Target, Mlr4654 protein: MLRLALATLLLATPAHAAEMAFFVKNLRSQAVAVELFSRNRETVWPGGDSVFLIQPGSQKSVPISCNPGESICYGAWVNGNDQINAGVGPDNDQPCDNCCFICVEKTTETIDLVP

Starting nanobody, numbered sequentially along the chain: QLQLVETGGGLVKPGGSLRLSCVVSGFDLSSYPMAWVRQAPGKELEWVSDIIRWFDFTYYADSVKGRFTISTDNAKNTLYLQMSSLKPEDTAVYYCAREDVVTANDTDYWGQGTQVTVSS

The two are predicted to dock like this:
Amino acid sequence: MLRLALATLLLATPAHAAEMAFFVKNLRSQAVAVELFSRNRETVWPGGDSVFLIQPGSQKSVPISCNPGESICYGAWVNGNDQINAGVGPDNDQPCDNCCFICVEKTTETIDLVP
Amino acid sequence: QLQLVETGGGLVKPGGSLRLSCVVSGFDLSSYPMAWVRQAPGKELEWVSDIIRWFDFTYYADSVKGRFTISTDNAKNTLYLQMSSLKPEDTAVYYCAREDVVTANDTDYWGQGTQVTVSS
């Protein structure tokens, strides 16, 4: 019963996260809070009680680490007033066309936060 | 104290070149997204170029793509903007900025700016 002992020393693929960036343009007159949500696991970015905060008229490069192939959706809301929101919403529970992106190494996606 | 100091602006004829420098102190520029932002007379701010050093990512506004190059020299803690094929439309005050987007109280840090004037 010594079969396949060498076969069970199979290739341990190293864990590999991808790096991608979202280029976020806040075209509103109010500061906007943004969270990113994985649709494949229970991960949010930035995580904890933090948000990405984009000042009015500003644009920012938002780099994240993600698993290749996972679907990442954005939720956005006016800072201090989550009744005014966009994307999949502050709780990741709103339908949205074109609010989700695939994690691919060195990919950049643009998010325009319009009035 | 965090400081960003832009230099290298001036008067140049159309088609000319300039290299802007931003010397940074008080933080390591390779640890933050950095940007060049400009404001032409009577216009809104325009994000011209961004760099995320650890990600090997650069961004250019369509208005400058192919003419401007952003780069860093980490040994000198300095950010550069190489500008070529300059046009009168590039006339603006150019600011170096550190982007800080993670927290509820996001605060960008800016230099005082350097004037670039492109005129015949």

Every structure and effect described here rests on a computer model's prediction of the interface, not on measurement.

## Step 1: Arginine in CDR3

What does Ala104→Arg do for the binder? Predicted binding is about the same. Alanine only grazes target Val51 and Leu53, and arginine only grazes target Asp49 and Val51, so the position seems peripheral. The starting design remains the parent, the best so far, on which the next variant is built.

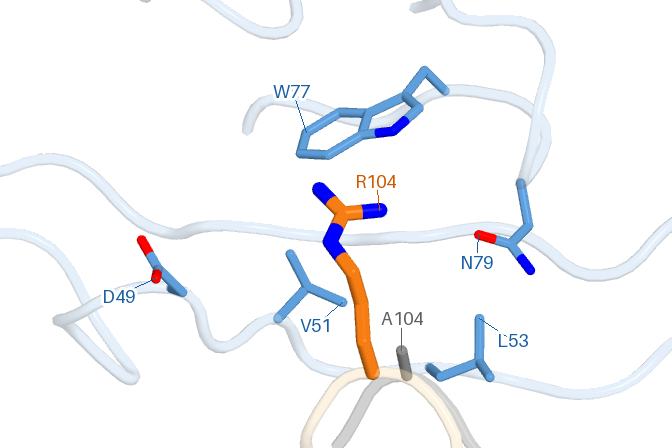
Ala104→Arg, with the old side chain gray, the new one orange and target residues, including Asp49, Val51 and Leu53, blue. In every panel, a dashed line is a polar contact in that particular model; some don't hold up in repeat predictions, and the text doesn't count them.

## Step 2: Valine at 59

Does Tyr59→Val matter? It leaves predicted binding essentially unchanged, and the parent stays. Valine, like tyrosine, lies against target Phe23. The binder's framework residue Trp47 also reaches Phe23, while losing its contact with target Ser58 and its hydrogen bond to the target's Gln59 backbone. These shifts may offset each other.

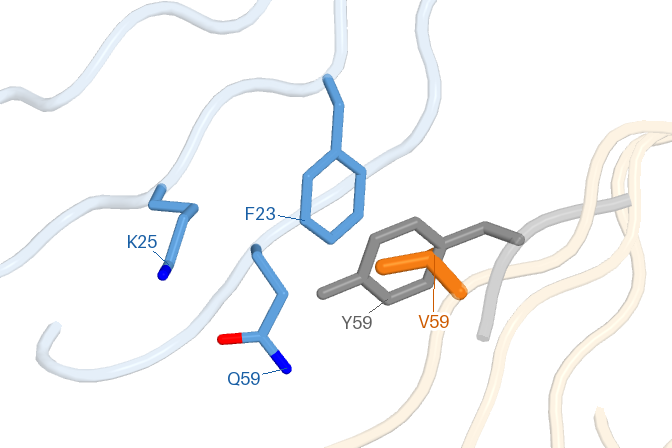
Tyr59→Val beside target Phe23, Lys25 and Gln59.

## Step 3: Two phenylalanines and an aspartate

How does Phe55→Lys + Phe57→His + Asp106→Thr fare? It is predicted to bind far worse, with no reliable placement on the target. In the parent, Phe55 covers target Glu19, Met20, Ala21 and Lys106, Phe57 meets target Thr108, and Asp106 forms a salt bridge with target Lys60. Lost hydrophobic surface and lost charge pairing could both contribute.

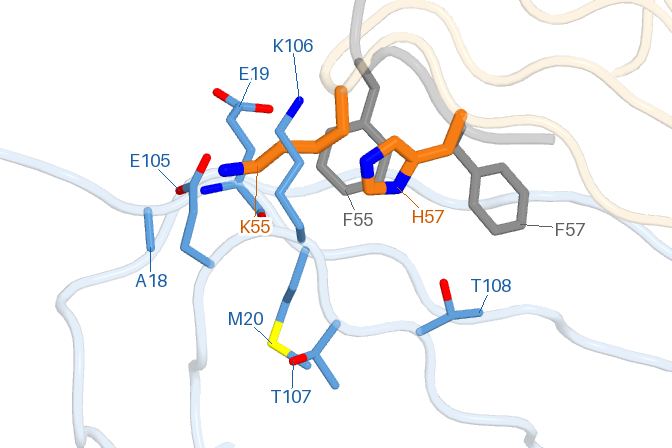
Phe55→Lys and Phe57→His, overlaid on the parent's pose, near target Glu19, Met20, Lys106 and Thr108.

## Step 4: Two aspartates

What follows from Asp50→Ser + Asp106→Met? The variant is predicted to bind worse, and its pose is uncertain. The parent's Asp50 touches target Phe23 and hydrogen-bonds to target Ser61, while its Asp106 pairs with target Lys60. Serine may be too short for the first bond, and methionine has no charge for the second.

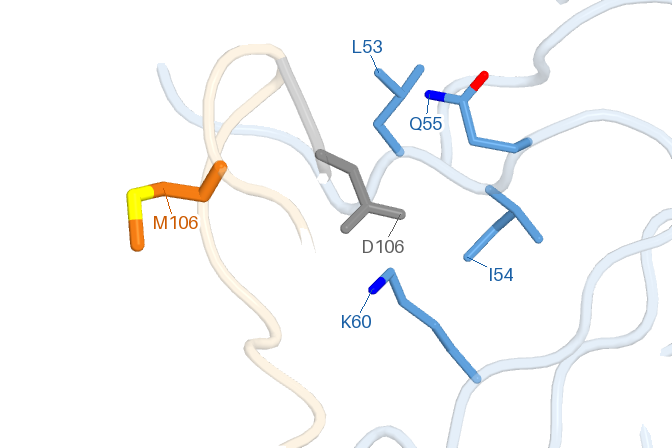
Asp106→Met near target Leu53, Gln55 and Lys60.

## Step 5: Charge and hydroxyls in CDR3

What about Asp100→Arg + Thr103→Ser + Thr107→Ser? Predicted binding is far worse, and no dependable pose emerges. In the parent, Asp100 skims target Lys60, Thr103 shares a backbone hydrogen bond with target Val51, and Thr107 has no lasting contact. Serine could keep a backbone bond, so repulsion between arginine and Lys60 is plausible, though not isolated.

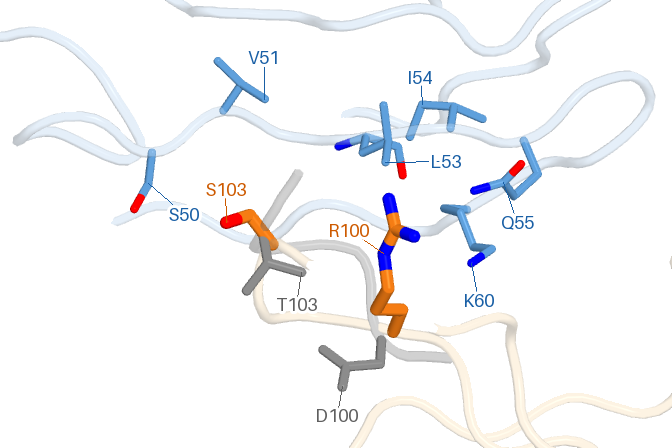
Thr103→Ser and Asp100→Arg, overlaid on the parent's pose, near target Val51, Leu53 and Lys60.

## Step 6: Redistributing acids

How does the binder respond to Asp56→Glu + Phe57→Asp + Glu99→Gln? It is predicted to bind far worse and cannot be placed with confidence. Originally, Asp56 brushes target Lys106, Phe57 rests on target Thr108, and Glu99 hydrogen-bonds to the target's Ser61 backbone. A carboxylate may fit poorly where a ring packs, but the three effects cannot be separated.

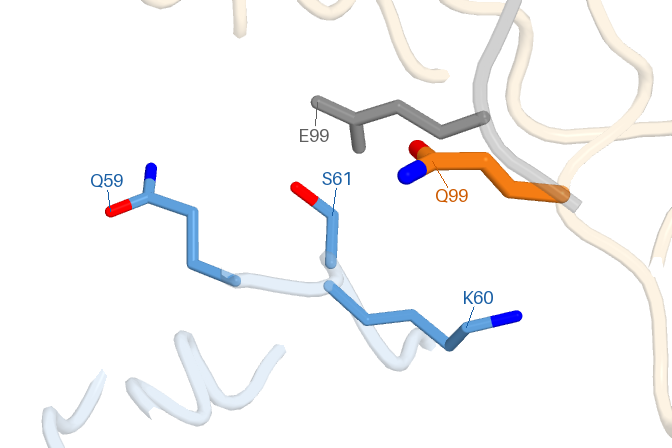
Glu99→Gln beside target Gln59, Lys60 and Ser61.

## Step 7: Resizing hydrophobic residues

What comes of Ile52→Val + Val101→Trp + Val102→Tyr? This combination is predicted to bind far worse, with an unresolved pose. The parent's Ile52 fits against target Ser61 and Pro63, its Val101 against target Lys60, and its Val102 against target Pro46. Shortening the first may leave a gap, while two large rings may crowd the surface.

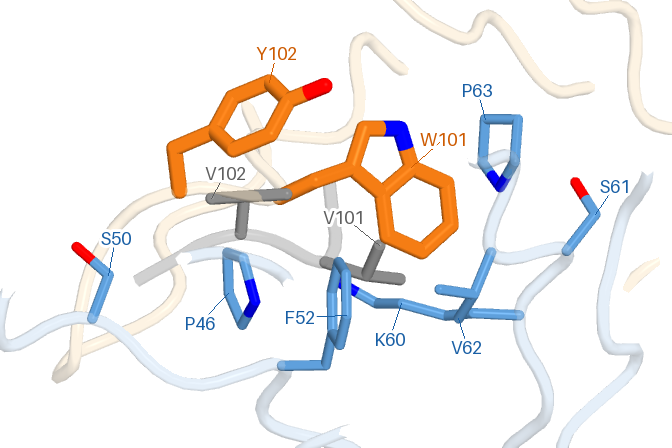
Val101→Trp and Val102→Tyr near target Pro46, Phe52, Lys60 and Pro63.

## Step 8: Glutamine and tyrosine

Does Ile52→Gln + Ala104→Tyr shift the prediction? Yes, the design is predicted to bind far worse, without a trustworthy pose. A polar amide may be a poor substitute for isoleucine against target Ser61 and Pro63. Tyrosine also adds bulk where alanine only just reaches target Val51 and Leu53.

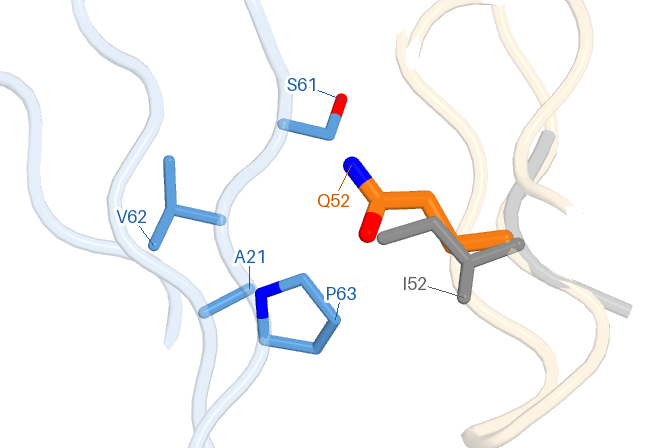
Ile52→Gln, overlaid on the parent's pose, near target Ala21, Ser61 and Pro63.

## Step 9: Two rings and a glutamate

What is the effect of Trp54→His + Phe55→Leu + Glu99→Gln? The variant is predicted to bind better and becomes the parent. His54 loses tryptophan's contact with target Pro63. Leu55 now reaches that proline and keeps target Glu19, but leaves Met20, Ala21 and Lys106. Binder Phe57 picks up target Glu19 and Met20, and binder Pro33 meets target Ser61.

Gln99 keeps the hydrogen bond to the target's Ser61 backbone and adds others to its side chain and the Gln59 backbone. An amide both donates and accepts hydrogen bonds, which may suit this strand, although no single replacement can take the credit.

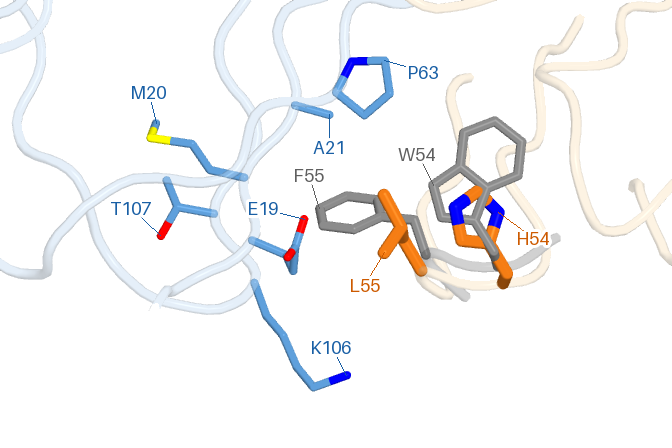
Phe55→Leu and Trp54→His near target Glu19, Met20, Pro63 and Lys106.

## Step 10: Trimming three side chains

Where does Tyr59→Phe + Thr103→Ser + Asp108→Gly lead? Compared with the new parent, it is predicted to bind far worse, and its placement is unclear. The parent's Tyr59 contacts target Phe23 and Gln59, and its Thr103 lightly touches target Val51 and Phe52. Glycine cannot keep Asp108's salt bridge to target Lys60, one possible cause.

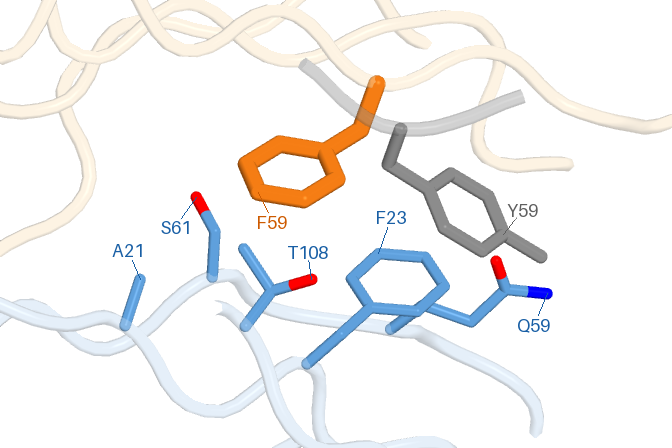
Tyr59→Phe near target Phe23, Gln59 and Ser61.

## Step 11: Leucines and a proline

How does Phe57→Leu + Tyr59→Pro + Val102→Leu compare? Predicted binding is far worse, with no settled pose. In the parent, Phe57 spans target Glu19 to Ala21, Lys106 and Thr108, while Val102 grazes target Pro46 and Phe52. Proline removes the ring lying against target Phe23 and Gln59 and, lacking a backbone NH, may distort the binder's strand.

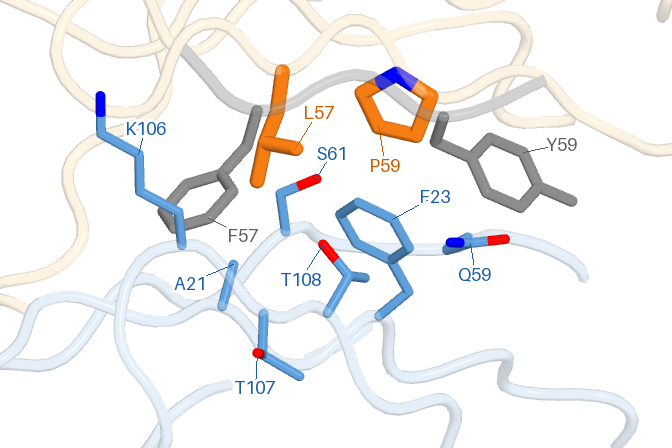
Phe57→Leu and Tyr59→Pro near target Ala21, Phe23, Gln59 and Thr108.

## Step 12: Serine at 52

What does Ile52→Ser do alone? The binder is predicted to bind far worse and loses its well-defined pose. Small, polar serine probably cannot reproduce isoleucine's packing against target Ser61 and Pro63.

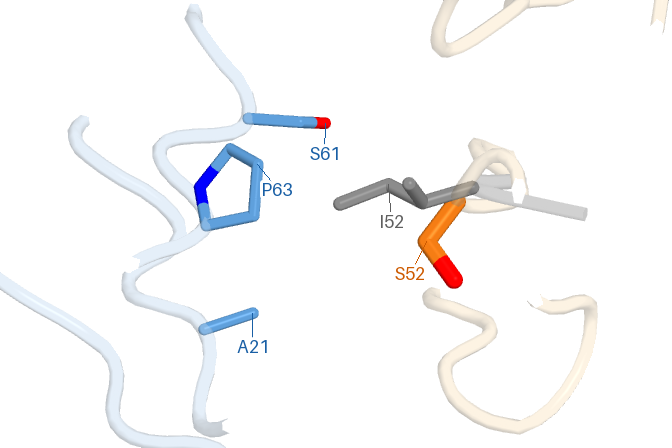
Ile52→Ser, overlaid on the parent's pose, near target Ala21, Ser61 and Pro63.

## Step 13: Leucine at 59

And Tyr59→Leu? It is predicted to bind far worse, with no convincing pose. Leucine may fit target Phe23 and Gln59 less well than the flat ring does. Yet valine is tolerated in the starting design, so either shape or the changed parent may matter, and the contacts do not settle which.

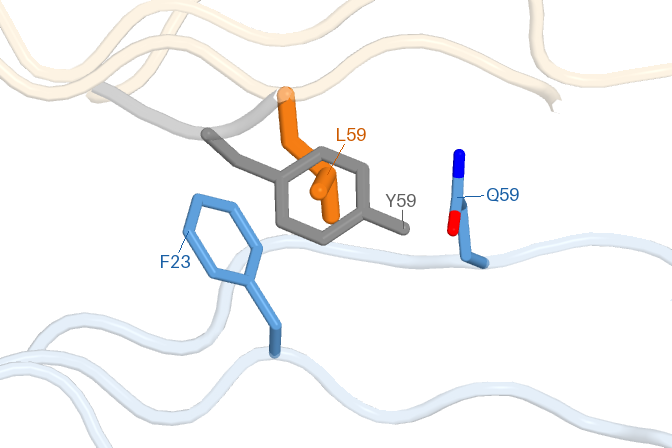
Tyr59→Leu beside target Phe23 and Gln59.

## Step 14: Neighbors in CDR2

What happens with Phe57→Leu + Thr58→Trp? The pair is predicted to bind better and is carried forward. Leu57 gives up target Glu19 but retains Met20, Ala21, Lys106 and Thr108. Trp58, like threonine, only brushes target Phe23, adding a light touch on Thr108.

Elsewhere, backbone hydrogen bonds now link binder Leu55 to target Lys106 and binder Asp100 to target Lys60, and binder Val101 meets target Pro63. The gain may come from both loops settling more closely.

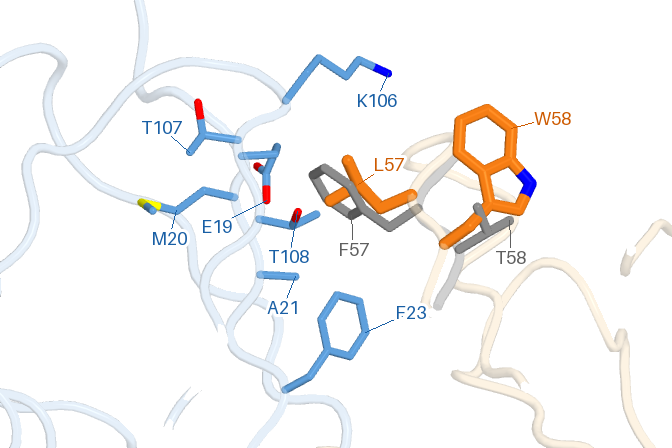
Phe57→Leu and Thr58→Trp near target Met20, Ala21, Phe23, Lys106 and Thr108.

## Step 15: Glutamate and tryptophan

How does Ile52→Glu + Ala104→Trp turn out? It is predicted to bind far worse, and no firm pose is found. The parent's Ala104 has no persistent contact, whereas its Ile52 sits against target Ser61 and Pro63. Burying a charge there is probably costly, though tryptophan may contribute.

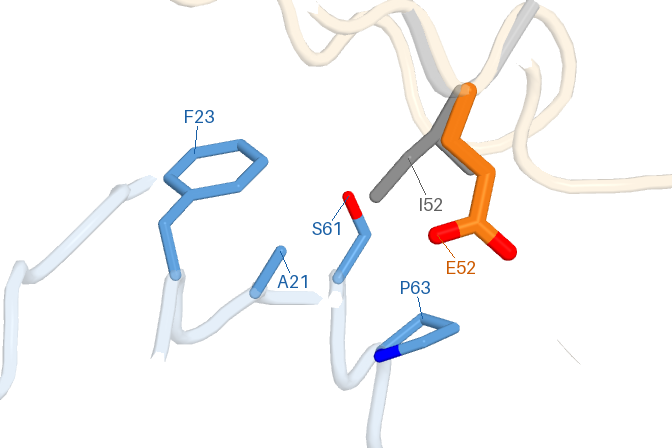
Ile52→Glu, overlaid on the parent's pose, near target Phe23, Ser61 and Pro63.

## Step 16: Tryptophan at 54

What does His54→Trp change? This variant is predicted to bind better and takes over as parent. Histidine makes no steady contact, but the larger tryptophan rests on target Pro63, and aromatic faces often pair well with proline rings. This suggests that the gain in step 9 comes despite histidine.

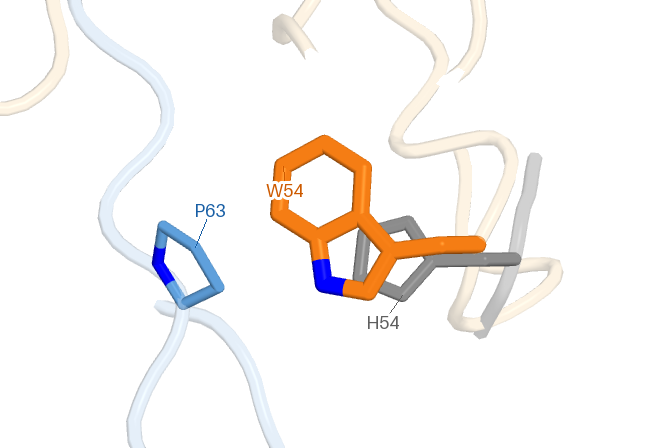
His54→Trp beside target Pro63.

## Step 17: Histidine at 59

What results from Tyr59→His? The design is predicted to bind far worse. Histidine trades packing against target Phe23 and Gln59 for contact with target Thr108 and hydrogen bonds to Ser61 and Thr108. Among other shifts, binder Trp47 moves from target Ser58 to Phe23 and loses its bond to the target's Gln59 backbone. The new hydrogen bonds apparently do not repay the lost packing.

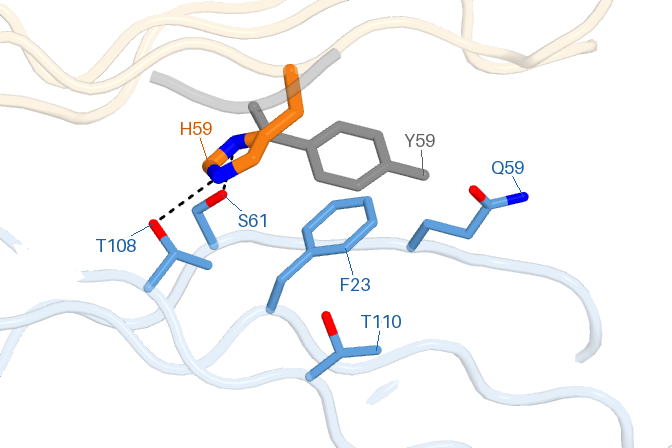
Tyr59→His near target Phe23, Gln59, Ser61 and Thr108.

## Step 18: Threonine and glycine

Does Trp58→Thr + Asn105→Gly make a difference? Predicted binding stays about level, and the parent is kept. Either residue at 58 only skims target Phe23, and neither residue at 105 makes steady contact. This hints that Leu57 matters more than Trp58 in step 14.

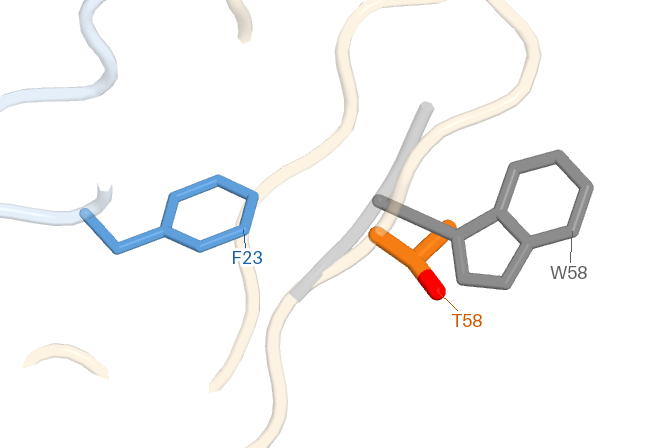
Trp58→Thr beside target Phe23.

## What the target wants

The best design comes from step 16 and is predicted to bind far better than the start, with a confidently modelled interface. It carries Phe55→Leu + Phe57→Leu + Thr58→Trp + Glu99→Gln.

Its sequence: QLQLVETGGGLVKPGGSLRLSCVVSGFDLSSYPMAWVRQAPGKELEWVSDIIRWLDLWYYADSVKGRFTISTDNAKNTLYLQMSSLKPEDTAVYYCARQDVVTANDTDYWGQGTQVTVSS

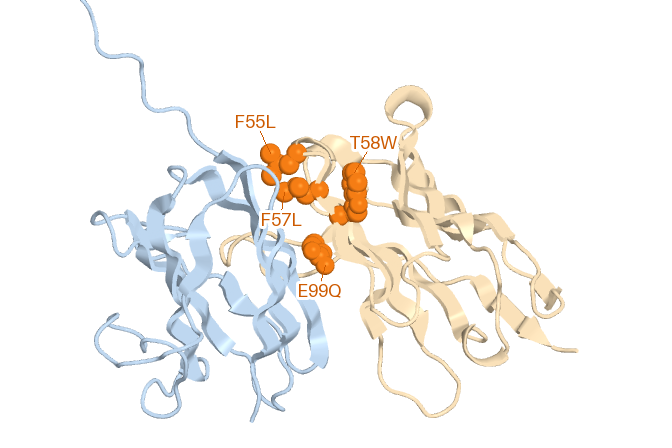
The whole final complex, with the target pale blue, the binder pale orange and side chains that differ from the start as orange spheres.

The predictions favor hydrophobic packing from CDR2 onto the target's strands. Binder Ile52 lies against target Phe23, Ser61 and Pro63, binder Trp54 against Pro63, and binder Tyr59 against target Phe23 and Gln59. Leucines suffice at binder positions 55 and 57, facing the target's Glu19 to Ala21, Lys106 and Thr108.

They also favor polar partners along the target's Gln59 to Ser61 stretch: hydrogen bonds from binder Trp47, Asp50 and Gln99, and a salt bridge from binder Asp108 to target Lys60. Binder positions 58, 104 and 105 look more permissive.

The clearest things to avoid, each tested alone, are serine at 52, histidine at 54, and leucine or histidine at 59. Combined replacements also argue, less directly, against other polar residues at 52, charges at 55 or 57, large rings at 101 and 102, and removing the CDR3 aspartates near target Lys60.